Side-chain replacements in a minibinder against a DUF6795 domain-containing protein

The target was a DUF6795 domain-containing protein from Stappiaceae.

Target sequence: MAAVISVVLGTNAMALFGTNVIFSEVSGTVIKNGQPVEGAKVLQITLWSKPGEVPEKAVLTDKNGQFSFPEISRPAGFSNFLPGEITIVQKINIEFDGKEYRGWLNTKTNYEREGERNRPLRFICDLDHTPSNTGDDFGVCRLA

Starting binder sequence: MEEKEIKELKKKIKGTARMIMKDPKYSKLREKVAEVINKVEDIEILKELLVVFLELFDADSKEKRRKVLEKGRKKVGDEIADKLIKIFDQMQ

The two are predicted to dock like this:
């Protein structure tokens, strides 16, 4: 009984108040010249319009050029009492070989999981790509 | 279908503008930006405006913001660019 109550209270706190997804889970691969890039620094930067600290995160790509960031979420109750529209500026930047690359830049206007593009955020980031800076071609990362 | 995408693009552009103009002293400028964006119905121009506003987000001076908007002029049109330049020139 106590274990069930504990699970229900923990799960129900999230379910009763919901979860605000601030940045959906990210995965991706960094390539250059068609080859995976090991040791590229990938930065996840989150700028949220509501009170709440979202620290910048950085990881290095592995031997297969892969990187990931877990979902960033917050309990819905606190943020939902604050006025204003939902705005989250989401950035994925890449640093490699002394160069900085804009990977992906997005404004999320909802708290839905995968609500950025209604699909998983799985990126191919080609460091040789020169973005046209038009439409969806605004950085070196594209959704795969 | 396109109507829903247009609505979402406008929401993203206006949200980005609110983050640029977060200081309450710019509340009237935010309203003027929203008025400009709300009148745009061409989905391709809205896509270009989103890029322009994301670039404006990274611009930290009046001069840099003017350069971003002048660069965007060929893609969003003179009327929209002139209106936005007038608004953003009133920011520090």
């Amino acid at each position: 009984m106590a274990a069930v109550i504990s699970v229900v209270l923990g799960t129900n706190a999230m379910a009763l108040f919901g979860t605000n997804v601030i940045f959906s889970e990210v995965s991706g691969t960094v390539i250059k010249n068609g080859q995976p890039v090991e040791g590229a620094k990938v930065l996840q930067i989150t700028l949220w319009s509501k009170p709440g600290e979202v620290p910048e995160k950085a990881v290095l790509t592995d031997k297969n050029g892969q990187f990931s960031f877990p979902e960033i979420s917050r309990p819905a109750g606190f943020s939902n009492f604050l006025p204003g529209e939902i705005t989250i500026v989401q950035k994925i930047n890449i640093e490699f070989d002394g160069k900085e690359y804009r990977g992906w830049l997005n404004t999320k206007t909802n708290y839905e999981r995968e609500g950025e593009r209604n699909r998983p955020l799985r990126f191919i980031c080609d460091l040789d790509h020169t973005p046209s800076n038009t439409g969806d071609d605004f950085g070196v990362c594209r959704l795969a | 279908m396109e109507e829903k995408e247009i609505k979402e693009l406008k929401k993203k552009i206006k949200g980005t503008a609110r983050m640029i103009m977060k200081d309450p002293k710019y509340s009237k400028l935010r309203e003027k930006v929203a008025e400009v964006i709300n009148k745009v119905e061409d989905i391709e121009i809205l896509k270009e405006l989103l890029v322009v506003f994301l670039e404006l987000f990274d611009a930290d001076s009046k001069e840099k913001r003017r350069k971003v908007l002048e660069k965007g002029r060929k893609k969003v049109g003179d009327e929209i660019a002139d209106k936005l330049i007038k608004i953003f020139d009133q920011m520090q």

All structures and binding effects described here came from computational prediction, not from measurement.

The first candidate changed binder Lys11 to His, and the predicted verdict for binding was severe impairment. From the first helix, the lysine had rested against target Thr109 and hydrogen-bonded to its backbone. With histidine, no reliable binding arrangement emerged, perhaps because a short, rigid side chain could not match the reach of lysine. The starting sequence remained the working design.

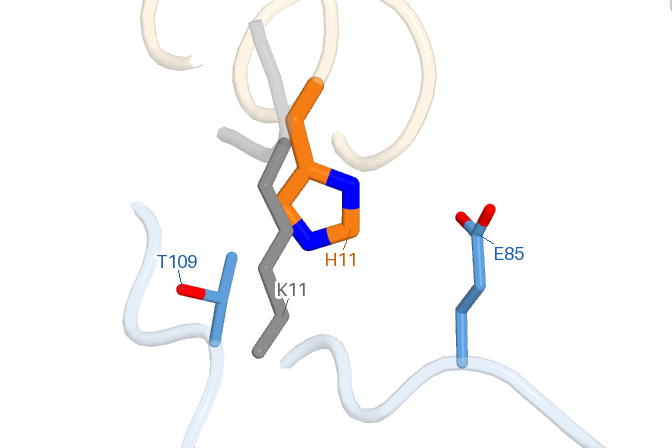
Binder Lys11 to His is shown near target Glu85 and Thr109, with the old side chain gray, the new one orange and the target residues blue. The close-ups each come from a single predicted structure, whose polar contacts are dashed; the discussion ignores those that don't recur across predictions.

Introduced into the binder, Met19 to Asn gave a lower predicted affinity and was not kept. This first-helix methionine had spread across target Leu47, Ser49, Thr87 and Val89, whereas asparagine reached only Val89. Binder Arg18 also lost its salt bridge to target Glu85, though contacts formed elsewhere. A small polar residue apparently covered this partly hydrophobic patch too poorly.

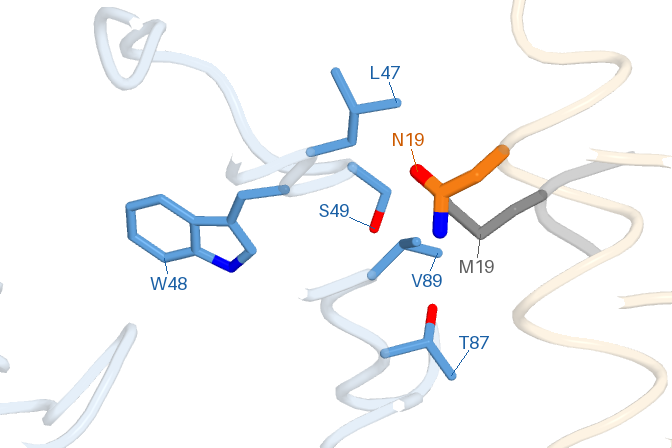
Binder Met19 to Asn is shown with target Leu47, Trp48, Ser49, Thr87 and Val89.

Judged against the working design, Leu54 to Lys in the binder's third helix conferred improved predicted binding. Lysine preserved the leucine's contacts with target Leu105 and Phe138 and added a hydrogen bond to the Leu105 backbone. Its hydrocarbon stem could serve as a nonpolar surface while its tip donated the bond, which seemingly outweighed the nearby positive charge of target Arg117. This candidate became the working design.

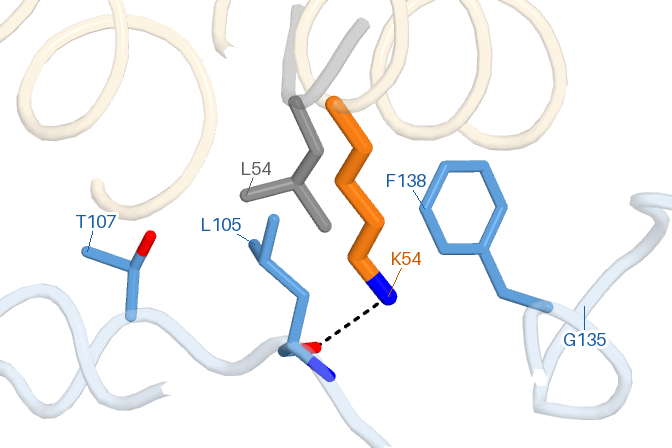
Binder Leu54 to Lys is shown with target Leu105, Thr107, Gly135 and Phe138.

Once Lys67 to Arg was introduced into the binder's fourth helix, the modelled interaction persisted essentially unaltered. Neither residue made lasting contact with the target, and the positive charge was conserved. The replacement was not carried forward.

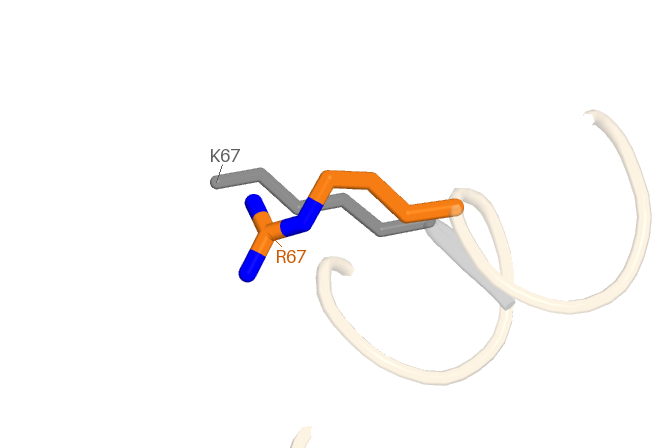
Binder Lys67 to Arg is shown, with no target residue close enough to draw.

When binder Gly15 was changed to Leu, the computed verdict was a large loss of binding, and glycine was retained. This first-helix position had only grazed target Thr87 and Thr107, and the leucine candidate could not be placed reliably. Glycine probably mattered for its small size, letting the helix approach where a bulky side chain would not fit.

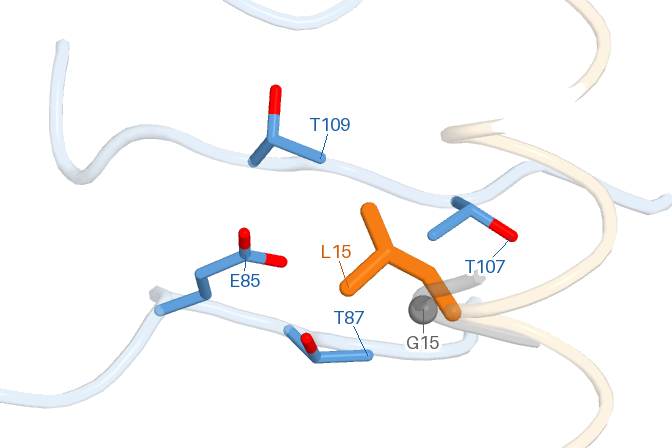
Binder Gly15 to Leu is shown with target Glu85, Thr87, Thr107 and Thr109.

Placed in the loop after the binder's first helix, Lys22 to Pro compromised the predicted affinity and was set aside. Neither residue steadily touched the target. However, binder Arg18 and Met19 lost packing against target Glu85 and Ser49, respectively, while binder Phe57 gained contact with target Leu105. Proline restricts the backbone and may have shifted the end of the helix.

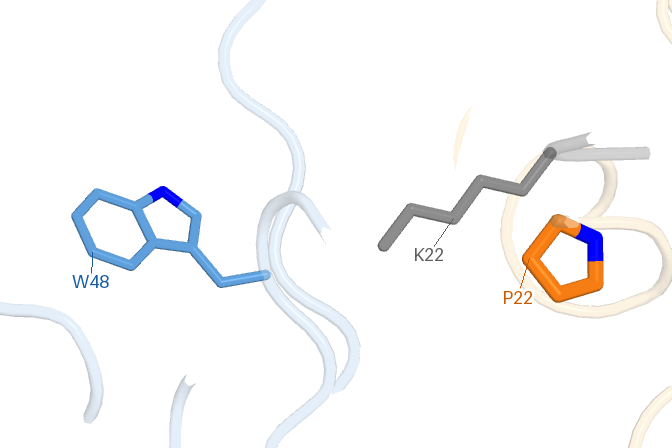
Binder Lys22 to Pro is shown with target Trp48.

Compared with the working design, a binder combining Gly15 to Tyr, Glu55 to Leu and Asp58 to Gln showed greatly diminished predicted binding. In the third helix, Glu55 had leaned on target Phe138, and Asp58 had formed salt bridges with target Lys91 and Arg102. No dependable complex emerged, and the candidate was dropped. Crowding at position 15 and loss of charge at 58 were both plausible causes, but could not be separated.

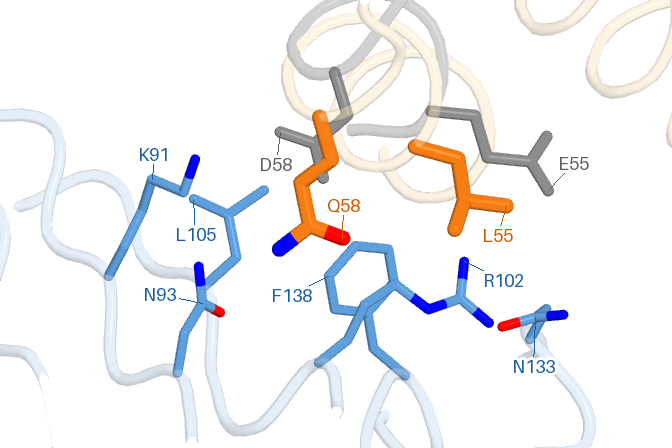
Binder Asp58 to Gln and Glu55 to Leu are shown with target residues including Lys91, Arg102 and Phe138.

Once binder Lys11 was changed to Asn, the predicted interaction weakened, so lysine stayed. Where lysine had lain against target Thr109, asparagine only brushed that residue and target Glu85, and binder Val51 lost contact with target Asn133. As with histidine, the shorter side chain seemed a poor substitute for a long, flexible, charged one.

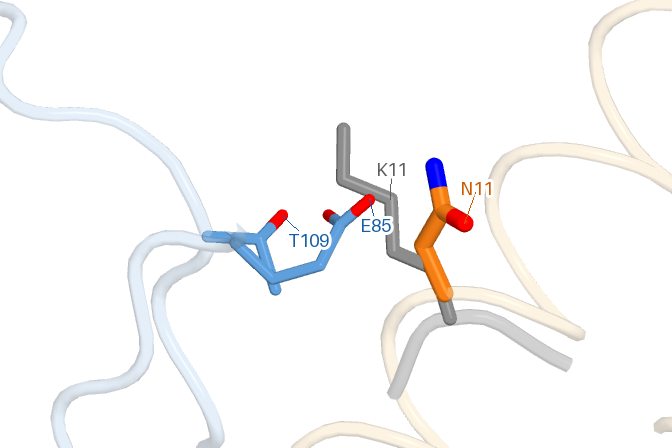
Binder Lys11 to Asn is shown with target Glu85 and Thr109.

With Lys12 to Glu, Lys54 to His and Phe57 to Met introduced together into the binder, the predicted verdict was severe impairment. Lys12 had sat near target Arg117, Lys54 had bonded to the backbone of target Leu105, and Phe57 had covered target Leu47, Val89 and Lys91. The candidate lacked a well-defined binding mode and was discarded. Disturbing the third helix's contacts may have been costly, although no single replacement could be blamed.

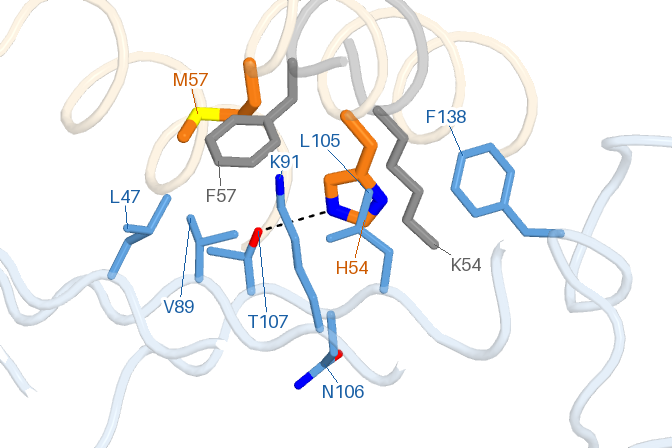
Binder Lys54 to His and Phe57 to Met are shown with target residues including Leu47, Val89, Leu105 and Phe138.

Built into the binder together, Lys12 to Tyr, Lys22 to Phe and Val51 to Tyr gave a much lower computed affinity and were rejected. Val51, in the third helix, had nestled against target Asn133 and Phe138, while neither lysine had a steady favorable contact. The new side chains could not be located with confidence. An aromatic ring may have overfilled the valine's site, but that change was not tested alone.

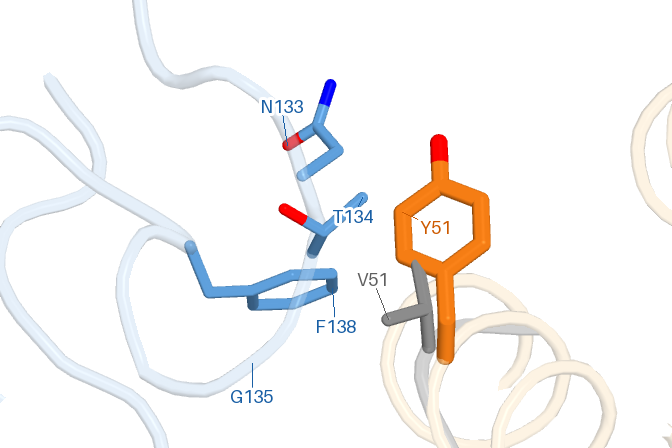
Binder Val51 to Tyr is shown with target Asn133, Thr134, Gly135 and Phe138.

Relative to the working design, the binder replacements Gly15 to Leu, Lys54 to Ser and Glu55 to His conferred far weaker predicted binding and were not adopted. The old residues at 54 and 55 had both touched target Phe138, but the new complex was too uncertain to interpret. Leucine at 15 had already been very damaging alone and could have sufficed here.

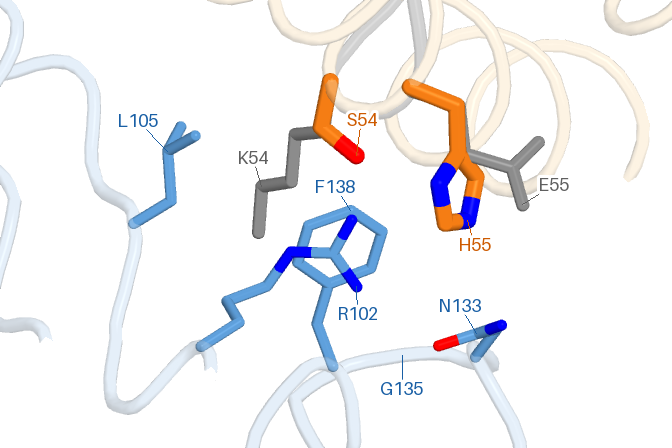
Binder Lys54 to Ser and Glu55 to His are overlaid on the working design's pose, near target Arg102, Leu105, Asn133, Gly135 and Phe138.

Once Asp58 to Glu was introduced into the binder, the modelled interaction strengthened. Aspartate had formed salt bridges with target Lys91 and Arg102. Glutamate kept the first and lay against target Arg102 and Leu105, while binder Phe57 also gained contact with that leucine. The extra methylene group apparently improved packing without sacrificing the negative charge. This candidate, carrying Lys54 and Glu58, became the working design.

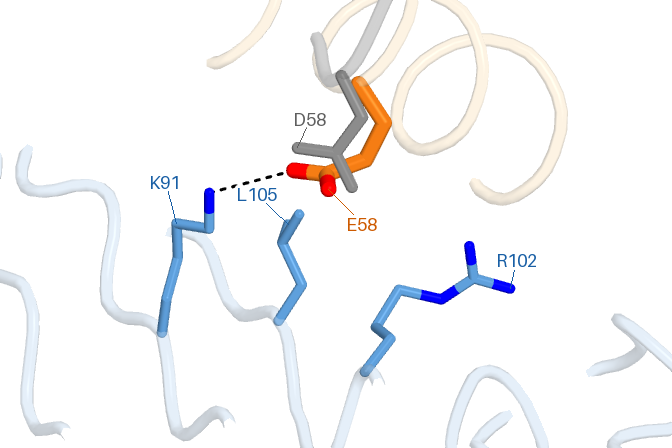
Binder Asp58 to Glu is shown with target Lys91, Arg102 and Leu105.

When Lys12 to Gly was made in the binder's first helix, the predicted result was a large impairment, and lysine was kept. The lysine had been near the like charge of target Arg117, while glycine made only glancing contact with target Thr107 and Thr109. These contacts did not explain the loss. One possibility was that glycine, with its flexible backbone, destabilized the helix.

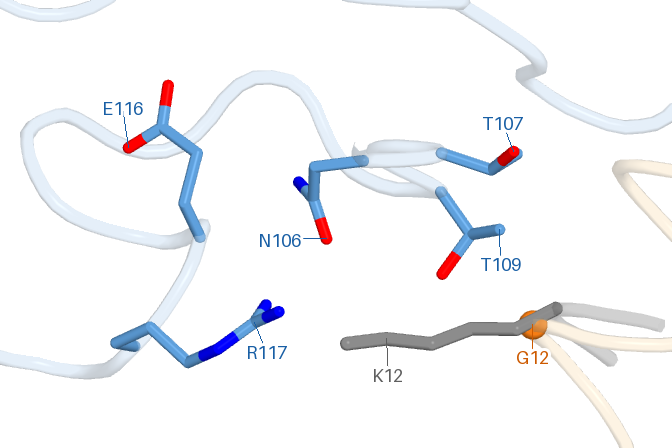
Binder Lys12 to Gly is shown with target Asn106, Thr107, Thr109, Glu116 and Arg117.

Introduced jointly into the binder, Lys11 to His, Met19 to Phe and Lys54 to Ile gave a sharply reduced predicted affinity. The original residues had engaged target Thr109, the patch around target Val89 and the backbone of target Leu105, respectively. No trustworthy arrangement replaced these contacts, and the candidate was abandoned. Because histidine at 11 had been so harmful alone, little could be learned about the other replacements.

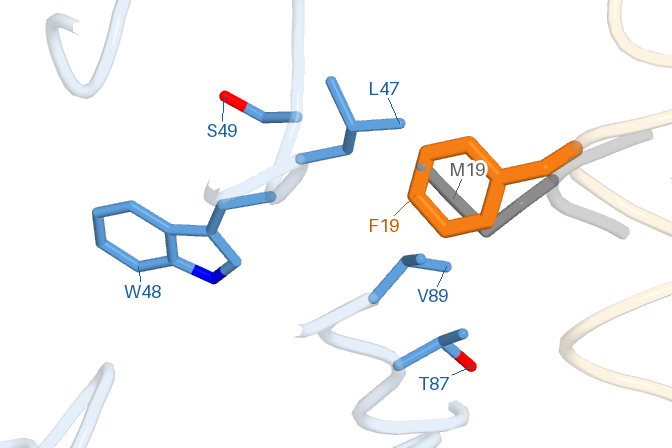
Binder Met19 to Phe is shown with target Leu47, Trp48, Ser49, Thr87 and Val89.

Judged against the working design, Asp23 to Glu, Ile43 to Leu and Met91 to Arg conferred no appreciable change in predicted binding. Binder positions 23 and 91 lay in loops and 43 in the third helix, and none consistently met the target before or after replacement. The working design stayed as it was.

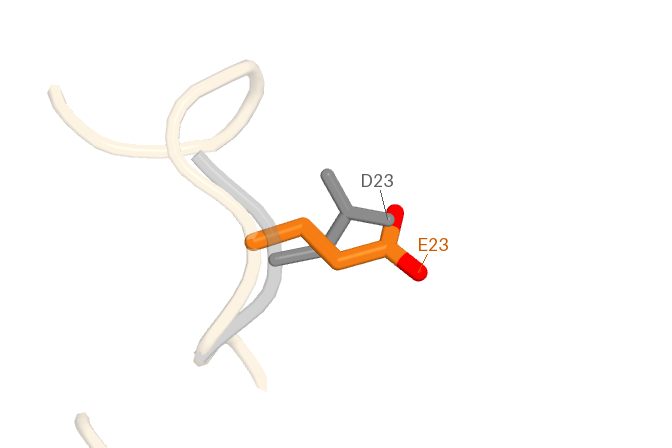
Binder Asp23 to Glu, one replacement in this set, is shown with no target residue within drawing range.

Once binder Asp23 to Glu was introduced alone, the computed interaction remained about the same, and the replacement was not kept. Neither acid held a contact with the target. The lengthening that had helped at position 58 presumably had nothing to act on in this loop.

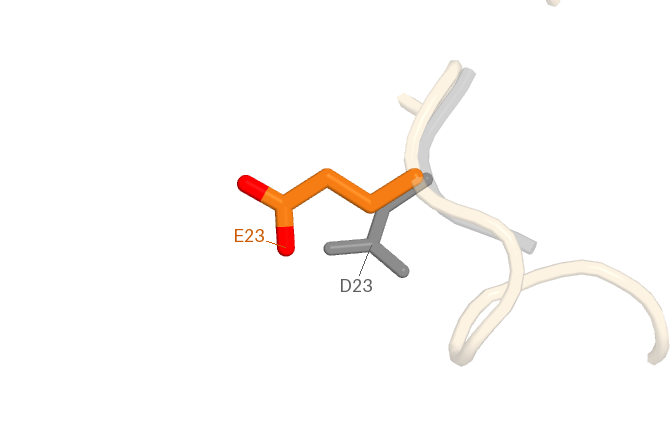
Binder Asp23 to Glu is shown, with no target residue near enough to appear.

When binder Glu58 was changed to Trp, the verdict was a steep fall in predicted binding, and glutamate was retained. The candidate had no convincing placement on the target. Tryptophan could not reproduce the salt bridge to target Lys91, and its large ring probably fitted poorly where glutamate had lain against target Arg102 and Leu105.

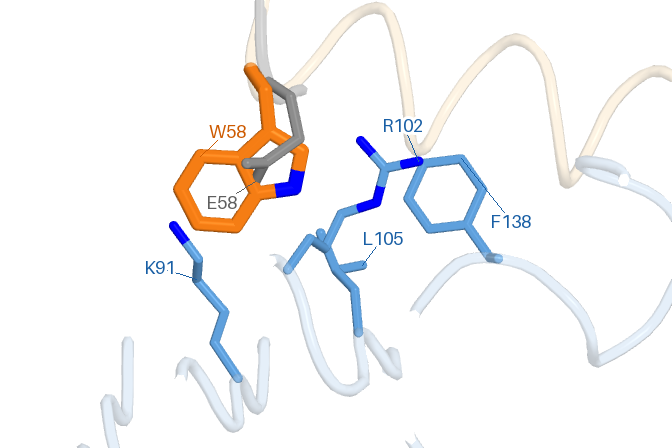
Binder Glu58 to Trp is overlaid on the working design's pose, near target Lys91, Arg102, Leu105 and Phe138.

Introduced into the binder together, Leu50 to Asn, Glu55 to Gln and Val68 to Ala gave an improved predicted affinity and were carried forward. Gln55 kept the glutamate's contact with target Phe138 and added target Asn133. Positions 50 and 68, in the third and fourth helices, had no stable target contact in either form. Elsewhere, binder Lys12 gained hydrogen bonds to the backbone of target Thr107 and Glu116, and binder Lys71 to that of target Ser132. This suggested a broader adjustment of the interface, for which no single replacement could take credit.

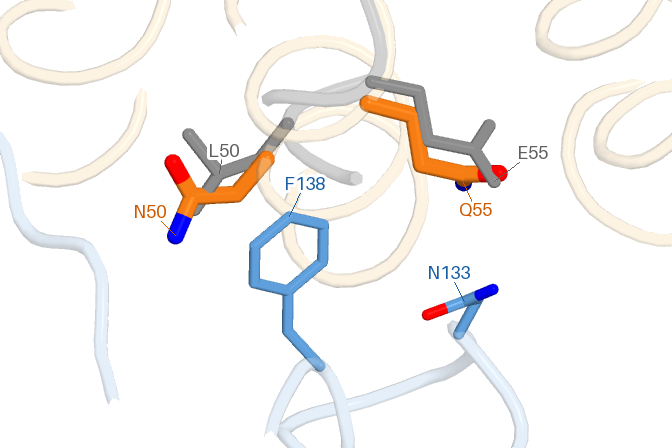
Binder Glu55 to Gln and Leu50 to Asn are shown with target Asn133 and Phe138.

That candidate was the best overall, with a confidently modelled interface and far better predicted binding than the starting binder. It carried Leu50 to Asn, Leu54 to Lys, Glu55 to Gln, Asp58 to Glu and Val68 to Ala.

Final binder sequence: MEEKEIKELKKKIKGTARMIMKDPKYSKLREKVAEVINKVEDIEILKELNVVFKQLFEADSKEKRRKALEKGRKKVGDEIADKLIKIFDQMQ

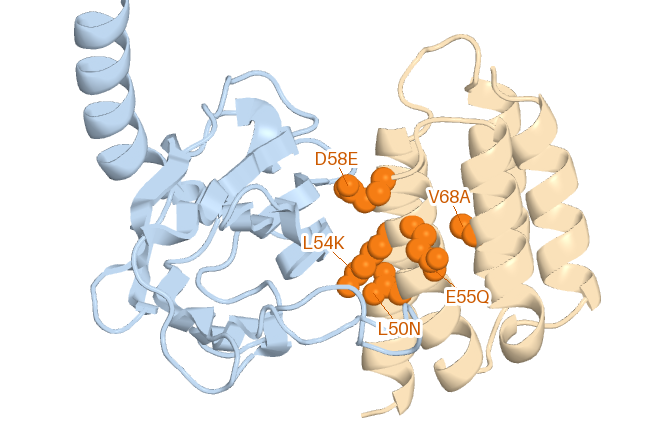
The whole final complex is shown with the target pale blue, the binder pale orange and the side chains that differ from the start as orange spheres.

The predictions favored an interface carried mainly by the binder's first and third helices. On the first, they favored Lys11 against target Thr109, Lys12 within reach of the target backbone, the minimal Gly15, and the long, nonpolar Met19 across target Leu47 and Val89. Binder Thr16 and Arg18, never varied, supplied a hydrogen bond to target Thr107 and a salt bridge to target Glu85, respectively.

On the third helix, the predictions favored long side chains that combined packing with a polar bond. Binder Lys54 and Glu58 both lay against target Leu105 and Phe138, the lysine bonding to the target backbone and the glutamate pairing with target Lys91. The binder's compact Val51, neutral Gln55 and aromatic Phe57 completed this face, although their positions were varied only in combinations.

The changes predicted to be worth avoiding in the binder were bulk at 15, shorter side chains at 11, a small polar residue at 19, glycine at 12, proline at 22 and tryptophan at 58. Conservative replacements away from the interface made little computed difference.